Side-chain swaps in a minibinder against ATP--cob(I)alamin adenosyltransferase

The target, ATP--cob(I)alamin adenosyltransferase from Gammaproteobacteria (possibly one domain of it): MLLNTTYFPLVWMQLGNAGIDTTDEGFATFEALLLREEPFVLLDADSAQREEREHAHEERKQLSLWMKRHKTALRTFVRGQINVEPDPARQACVRAFRPTFEAFWGYPLFVAASQEEAFKVADRLLAK

The starting 64-residue binder: MSEEEKERAIYELDERLEEMFKRYGVPPYLQRLFRDHILMIAWDDPIPTDEEAERAIRRALRLR

Predicted structure:
């Protein structure tokens, strides 16, 4: 399962590669979120996990084509992605990547050391 | 460009990214982030040049 929408507008990215390991079910769920036309945030507590199966090029292709079709809606309704990452070295990597992420996806990337901190960031993003 | 030609160019870019990561000593976690995004953008037209990809890496590492 790539997205958990049970706690909308808090949307958890679960079990898999965040942002690139999608299935037809994952795309349909994301599209349904965008059709709500309500702001939400993406939360990812599993961003550090590496995928054991190699699907890189075909999955990247499918996600890139999908993102291209939905670019305007994503930039309008996704208020940010928050990676929950307790490891300081990985936090530094996420922060270094932030400008590249934001340029490509159109929404900001944040890192939080804990789930509690992530919820505080999410509240601020959704209050806008 | 045909789909096959674009796929080949993307695989070749991936090989050159690996060389860049080795040259600049990019930490593995950051390698994954850059590879994912650069290769996803490459399905857009045009494909990023080696210079564009290298510049993005150097900026993130503050080598300028």
């Amino acid at each position: 399962m790539l997205l958990n929408t049970t706690y909308f507008p808090l949307v958890w990215m679960q079990l898999g590669n965040a942002g690139i390991d999608t299935t037809d079910e994952g795309f349909a769920t994301f599209e349904a979120l965008l059709l709500r036309e309500e702001p939400f945030v993406l939360l990812d507590a599993d961003s550090a996990q590496r995928e054991e199966r190699e699907h890189a090029h075909e999955e990247r292709k499918q996600l890139s084509l999908w993102m291209k079709r939905h670019k305007t809606a994503l930039r309008t309704f996704v208020r940010g992605q928050i990676n929950v990452e307790p490891d300081p070295a990985r936090q530094a990597c996420v922060r270094a990547f932030r400008p590249t992420f934001e340029a490509f996806w159109g929404y900001p990337l944040f890192v939080a050391a804990s789930q509690e901190e992530a919820f505080k960031v999410a509240d601020r993003l959704l209050a806008k | 460009m045909s789909e096959e030609e674009k796929e080949r160019a993307i695989y070749e870019l991936d090989e050159r990214l690996e060389e860049m990561f080795k040259r600049y000593g990019v930490p593995p976690y950051l390698q994954r982030l850059f590879r994912d995004h650069i290769l996803m953008i490459a399905w857009d037209d045009p494909i990023p040049t080696d210079e564009e990809a290298e510049r993005a890496i150097r900026r993130a590492l503050r080598l300028r």

The site is mostly helical. One side is polar, with the target's Glu54, His57, Arg60 and Lys61, while the other is largely hydrophobic, running from Cys93 through Phe97 to Phe104 and Trp105. The binder lays helix 2 across both, with helix 1 touching the polar side and helix 3 the hydrophobic one. All structures and outcomes here are computed predictions, and none comes from an experiment. Each variant makes one swap in the current lead, meaning the best design up to that point.

The first variant changes Phe34 to Leu in binder helix 2, where the ring rests against the target's Phe97. Taken alone, this swap may well give tighter predicted binding than the starting design. Leu34 meets target Thr100 instead, and binder Leu30 gains a contact with target Ala96, so the smaller side chain may let the helix settle more comfortably. Leu34 is carried forward.

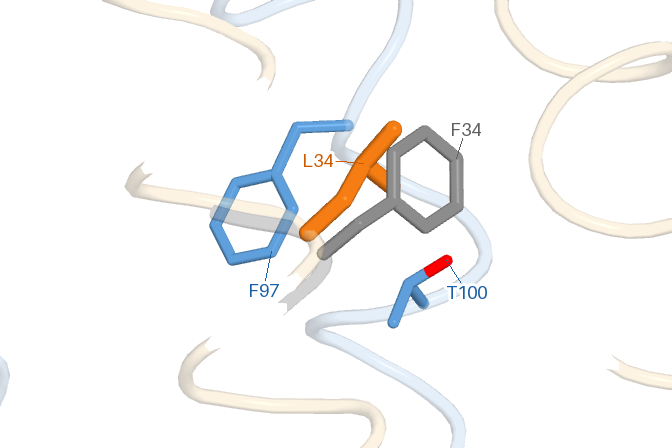
Phe34 to Leu, with the old side chain in gray, the new one in orange, and target Phe97 and Thr100 in blue. Throughout, dashed lines are the polar contacts of just the one model drawn; the text follows the consensus of the predictions, so the two can differ.

In binder helix 3, Ala56 to Ile replaces a residue with no consistent target contact. The model rates this an improvement on the current lead. Ile56 reaches target Thr100, probably extending the nonpolar surface across a gap that a methyl group cannot span. Ile56 is kept as well.

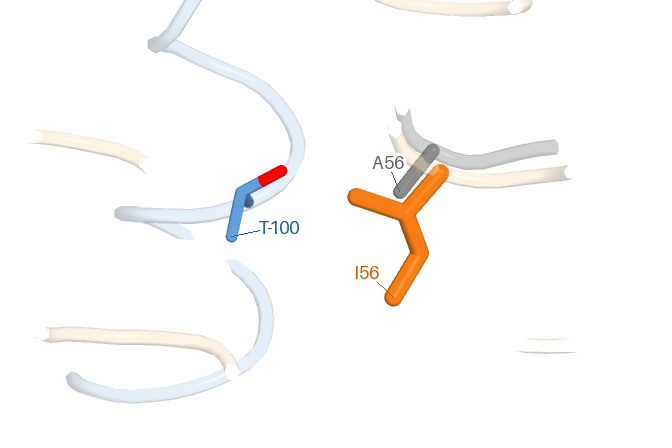
Ala56 to Ile, with target Thr100.

Leu34 to Lys replaces the binder leucine lying against target Thr100. Predicted binding deteriorates sharply, and Leu34 stays. The model cannot place this binder with confidence, so there are no contacts to interpret, though burying a charge beside a hydrophobic patch is a plausible cost.

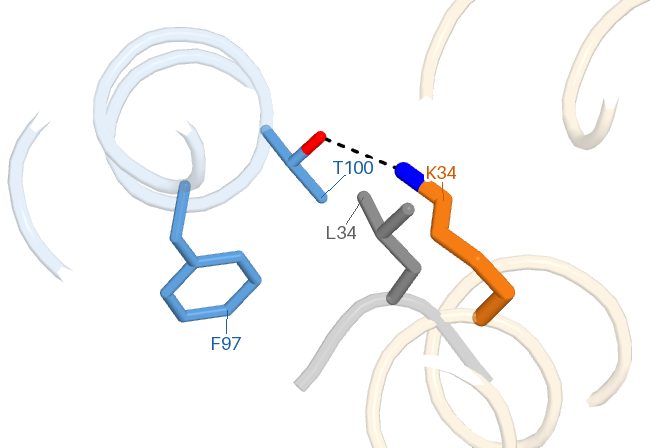
Leu34 to Lys, with target Phe97 and Thr100.

His37 to Ile alters a helix 2 residue that sits among the target's Phe97, Phe101 and Phe104 and hydrogen bonds to Trp105. In this variant, modelled recognition of the target is about equal to that of the current lead, which keeps His37. Ile37 touches target Phe97, Thr100 and Phe104 but loses the hydrogen bond. Nonpolar contact may compensate, as may a new hydrogen bond from binder Tyr29 to target Ser47.

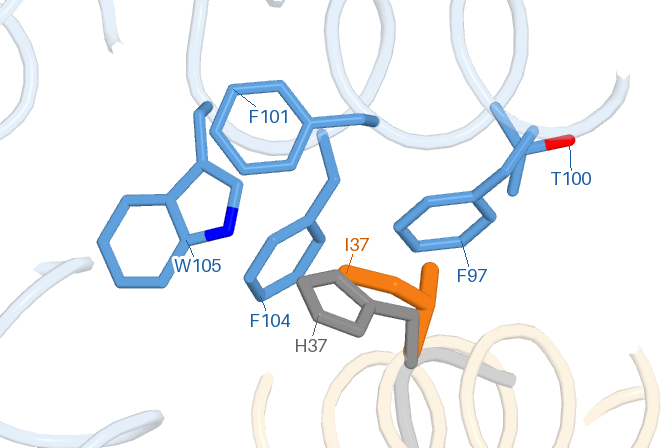
His37 to Ile, with target Phe97, Thr100, Phe101, Phe104 and Trp105.

Leu30 to Trp, also in helix 2, enlarges a side chain nestled against target Cys93, Ala96 and Phe97. The computed affinity declines steeply, and the swap is dropped. Tryptophan touches the same residues, but binder Leu34 loses target Thr100 and binder Ala60 loses target Ala96. The bulky ring seems to push its neighbors out of position.

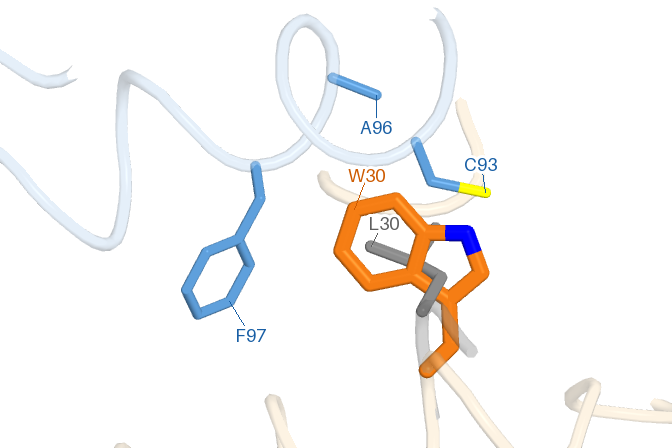
Leu30 to Trp, with target Cys93, Ala96 and Phe97.

Next door in the binder, Tyr29 to Glu replaces a ring that leans on target Arg90 and Cys93. The prediction is a probable impairment, so Tyr29 remains. Glu29 keeps only Cys93 and forms no salt bridge with Arg90, while binder Ala60 parts from target Ala96. A broad ring apparently suits this spot better than a charge opposite to the arginine's.

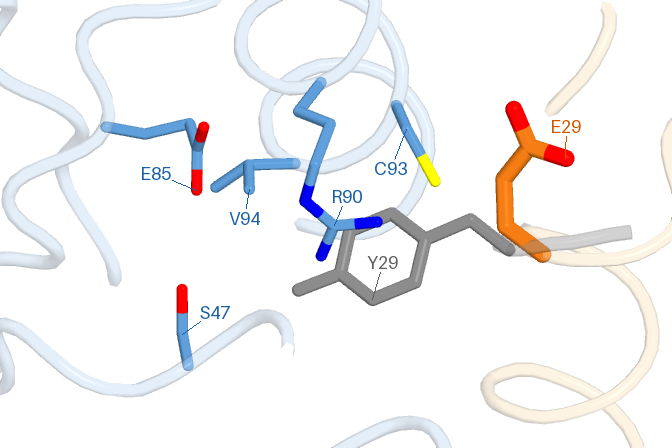
Tyr29 to Glu, with target Ser47, Glu85, Arg90, Cys93 and Val94.

Arg35 to Glu reverses the charge of a helix 2 residue that forms a salt bridge with target Glu54. By itself, the swap may well leave predicted binding as tight as in the current lead, and it is not adopted. Glu35 pairs with target Arg60 instead. With both charges within reach on the target, one salt bridge probably just substitutes for the other.

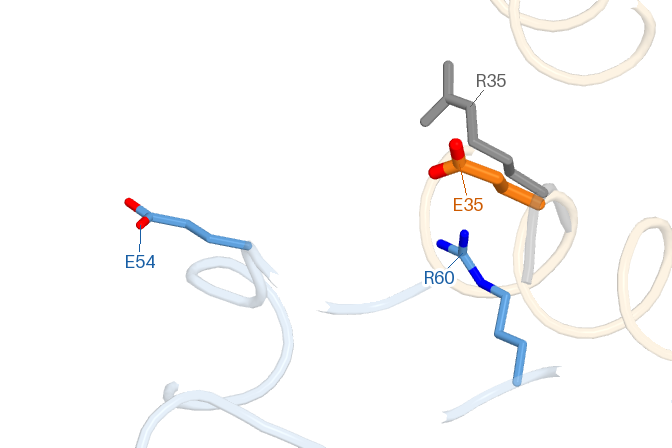
Arg35 to Glu, with target Glu54 and Arg60.

Leu30 to Ile keeps the size but changes the shape of the binder side chain facing target Cys93, Ala96 and Phe97. The model scores a large regression from the current lead, so Leu30 stays. Ile30 retains only Cys93, and binder Leu34 and Ala60 again lose target Thr100 and Ala96, respectively. Isoleucine branches nearer the backbone, and together with the tryptophan result this suggests that the spot depends on leucine's shape as well as its hydrophobicity.

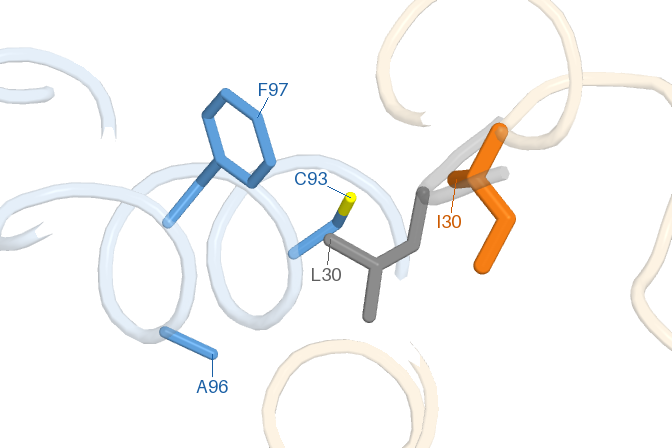
Leu30 to Ile, with target Cys93, Ala96 and Phe97.

Arg32 to Glu changes a helix 2 residue lying along Arg53 and Glu54 in a target loop. Computed binding falls far below that of the current lead, which keeps Arg32. Glu32 only grazes target Arg50. The salt bridge from binder Arg35 to target Glu54 disappears, as does the hydrogen bond from binder Asp36 to target His55. The loop's glutamates may repel the new acid, loosening this whole stretch.

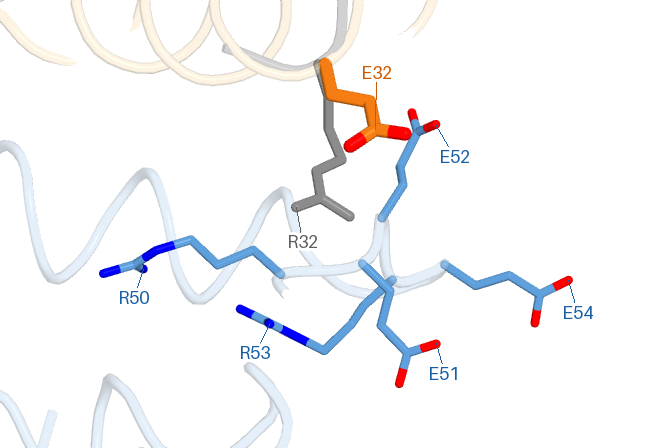
Arg32 to Glu, with the target's Arg50 through Glu54.

In binder helix 3, Ala60 to Ile replaces a methyl group that touches target Ala96. Predicted recognition of the target is much poorer, and the alanine is retained. Ile60 reaches both Ala96 and Phe97 on the target, but binder Leu30 loses those same residues. The larger side chain likely gains its contact by crowding out a better-placed neighbor.

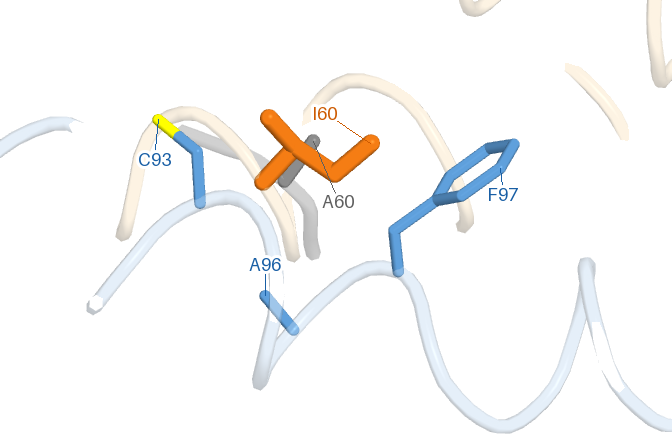
Ala60 to Ile, with the old binder laid onto the new pose beside target Cys93, Ala96 and Phe97.

Asp36 to Tyr swaps a helix 2 residue that hydrogen bonds to target His55 and forms a salt bridge with target Arg60. For this variant, the expected affinity drops a long way, so Asp36 stays. The ring lies against target Arg60 and Leu63 but makes neither polar interaction, and binder Arg35 loses its salt bridge too. Added surface seems a poor substitute for a well-placed carboxylate.

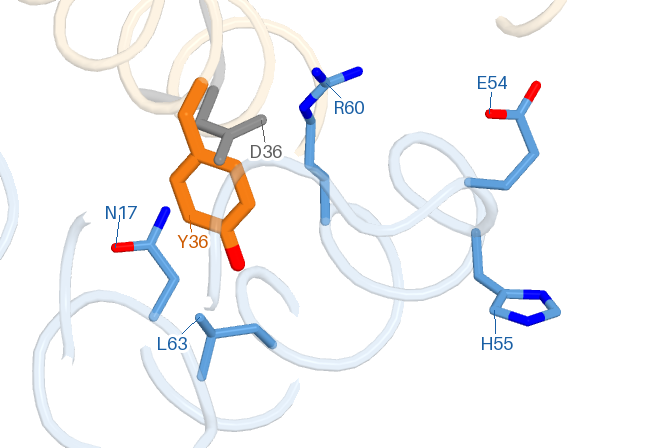
Asp36 to Tyr, with target Glu54, His55, Arg60 and Leu63.

His37 to Tyr returns to the binder histidine among the target's phenylalanines and Trp105. The prediction is a probable wash, and the current lead is unchanged. Tyr37 keeps the hydrogen bond to Trp105 and adds target Thr100, while binder Ile41 loses target Phe104. Gains and losses may cancel, and since isoleucine fares similarly, that hydrogen bond looks dispensable.

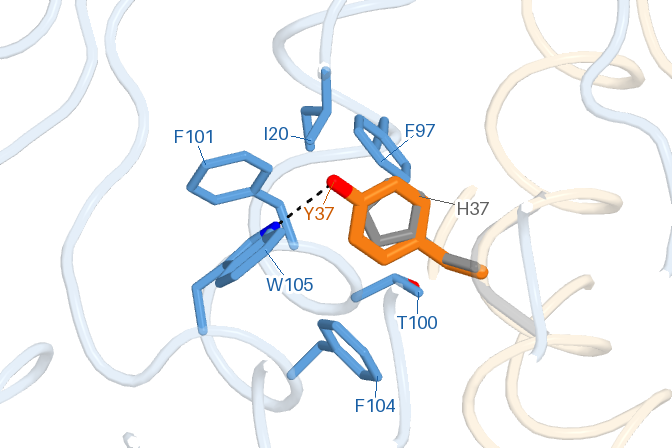
His37 to Tyr, with target Phe97, Thr100, Phe101, Phe104 and Trp105.

Arg64 to Leu changes the binder's last residue, which follows helix 3 and has no stable contact with the target. On its own, this swap may well make predicted binding far tighter than in the current lead. Leu64 settles onto target Ala92, Cys93 and Ala96. Binder Leu63 now meets target Ala96 and Pro99, and binder Asp44 gains a salt bridge to target Lys68. The leucine probably anchors the chain end on nonpolar surface that suits arginine poorly, and it is carried forward.

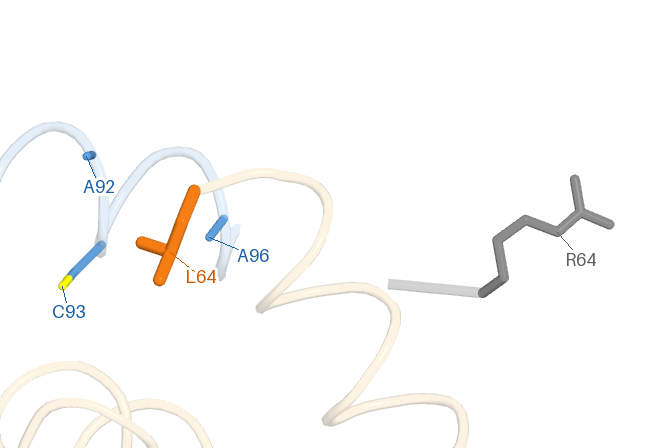
Arg64 to Leu, with the old binder laid onto the new pose beside target Ala92, Cys93 and Ala96.

Met40 to Val shortens a helix 2 residue that touches target Arg60, Leu63 and Phe104 and has a backbone hydrogen bond with target Ser64. This is a predicted step back from the current lead, so Met40 remains. Val40 keeps all those partners, and the contacts do not readily explain the result. Valine's lower helix propensity could contribute.

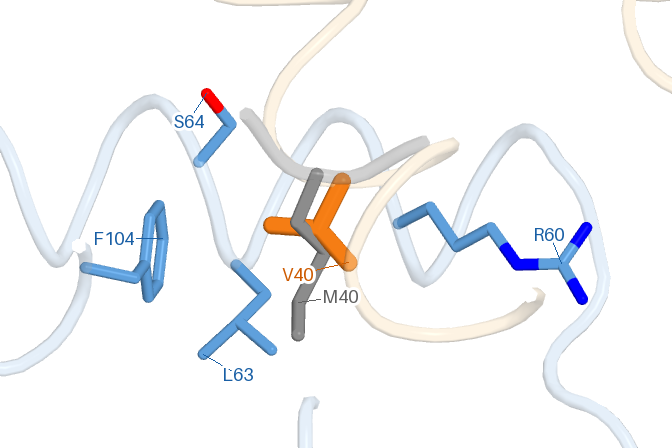
Met40 to Val, with target Arg60, Leu63, Ser64 and Phe104.

Leu33 to Val alters the helix 2 side chain that spans target Cys93, Val94 and Phe97. Modelled binding weakens, and Leu33 is kept. Val33 holds only Phe97, so it is probably too short to cover the patch.

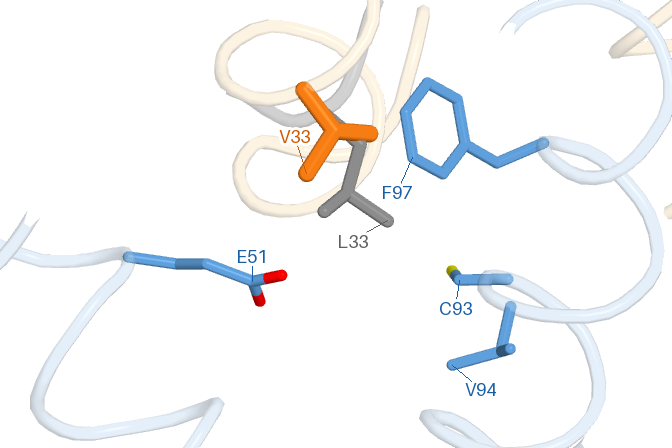
Leu33 to Val, with target Glu51, Cys93, Val94 and Phe97.

Asp45 to Trp changes a residue in the binder loop after helix 2 that makes no lasting target contact. Predicted recognition is about level with the current lead, and the swap is left out. Trp45 finds no steady partner either, presumably because the position is too far from the target surface.

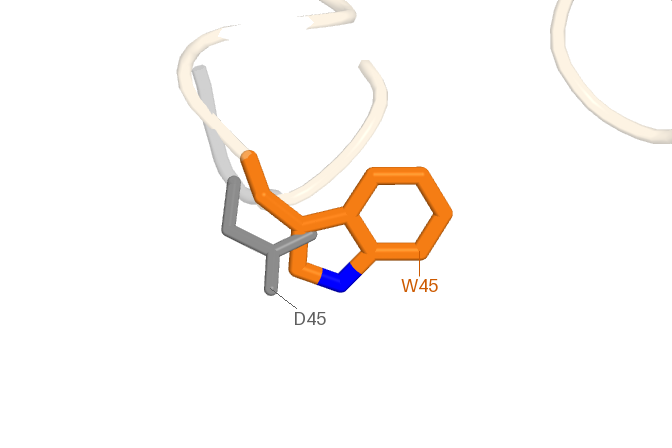
Asp45 to Trp, with no target residue close enough to be drawn.

The best design overall combines Phe34 to Leu, Ala56 to Ile and Arg64 to Leu. It is predicted to bind far better than the start, with a confidently modelled interface.

Its sequence: MSEEEKERAIYELDERLEEMFKRYGVPPYLQRLLRDHILMIAWDDPIPTDEEAERIIRRALRLL

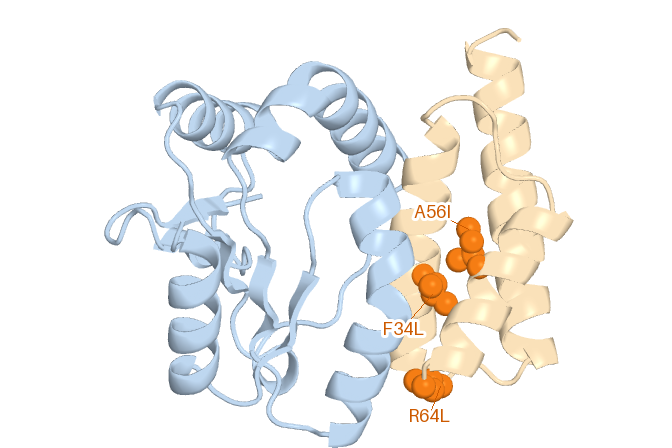
The whole final complex, with the target in pale blue, the binder in pale orange, and the side chains that differ from the start as orange spheres.

On the target's hydrophobic side, the predictions favor nonpolar side chains of well-matched shape. In the binder, that means leucines at 30 and 33 against target Cys93 and Phe97, the Tyr29 ring beside target Arg90, and Leu34 at target Thr100. They also favor extending that surface with Ile56 and especially Leu64, while keeping binder position 60 small. Toward the polar side, they favor binder Arg32 along the loop bearing target Glu52 and Glu54, binder Asp36 paired with target His55 and Arg60, and the long binder Met40 reaching from target Arg60 to Phe104.

Binder position 37 accepts His, Ile or Tyr, position 35 takes either Arg or Glu, and tryptophan at 45 adds nothing. The changes the predictions argue against are lysine at 34, glutamate at 29 or 32, extra bulk at 30 or 60, a ring in place of the acid at 36, and beta-branched replacements at 30, 33 or 40.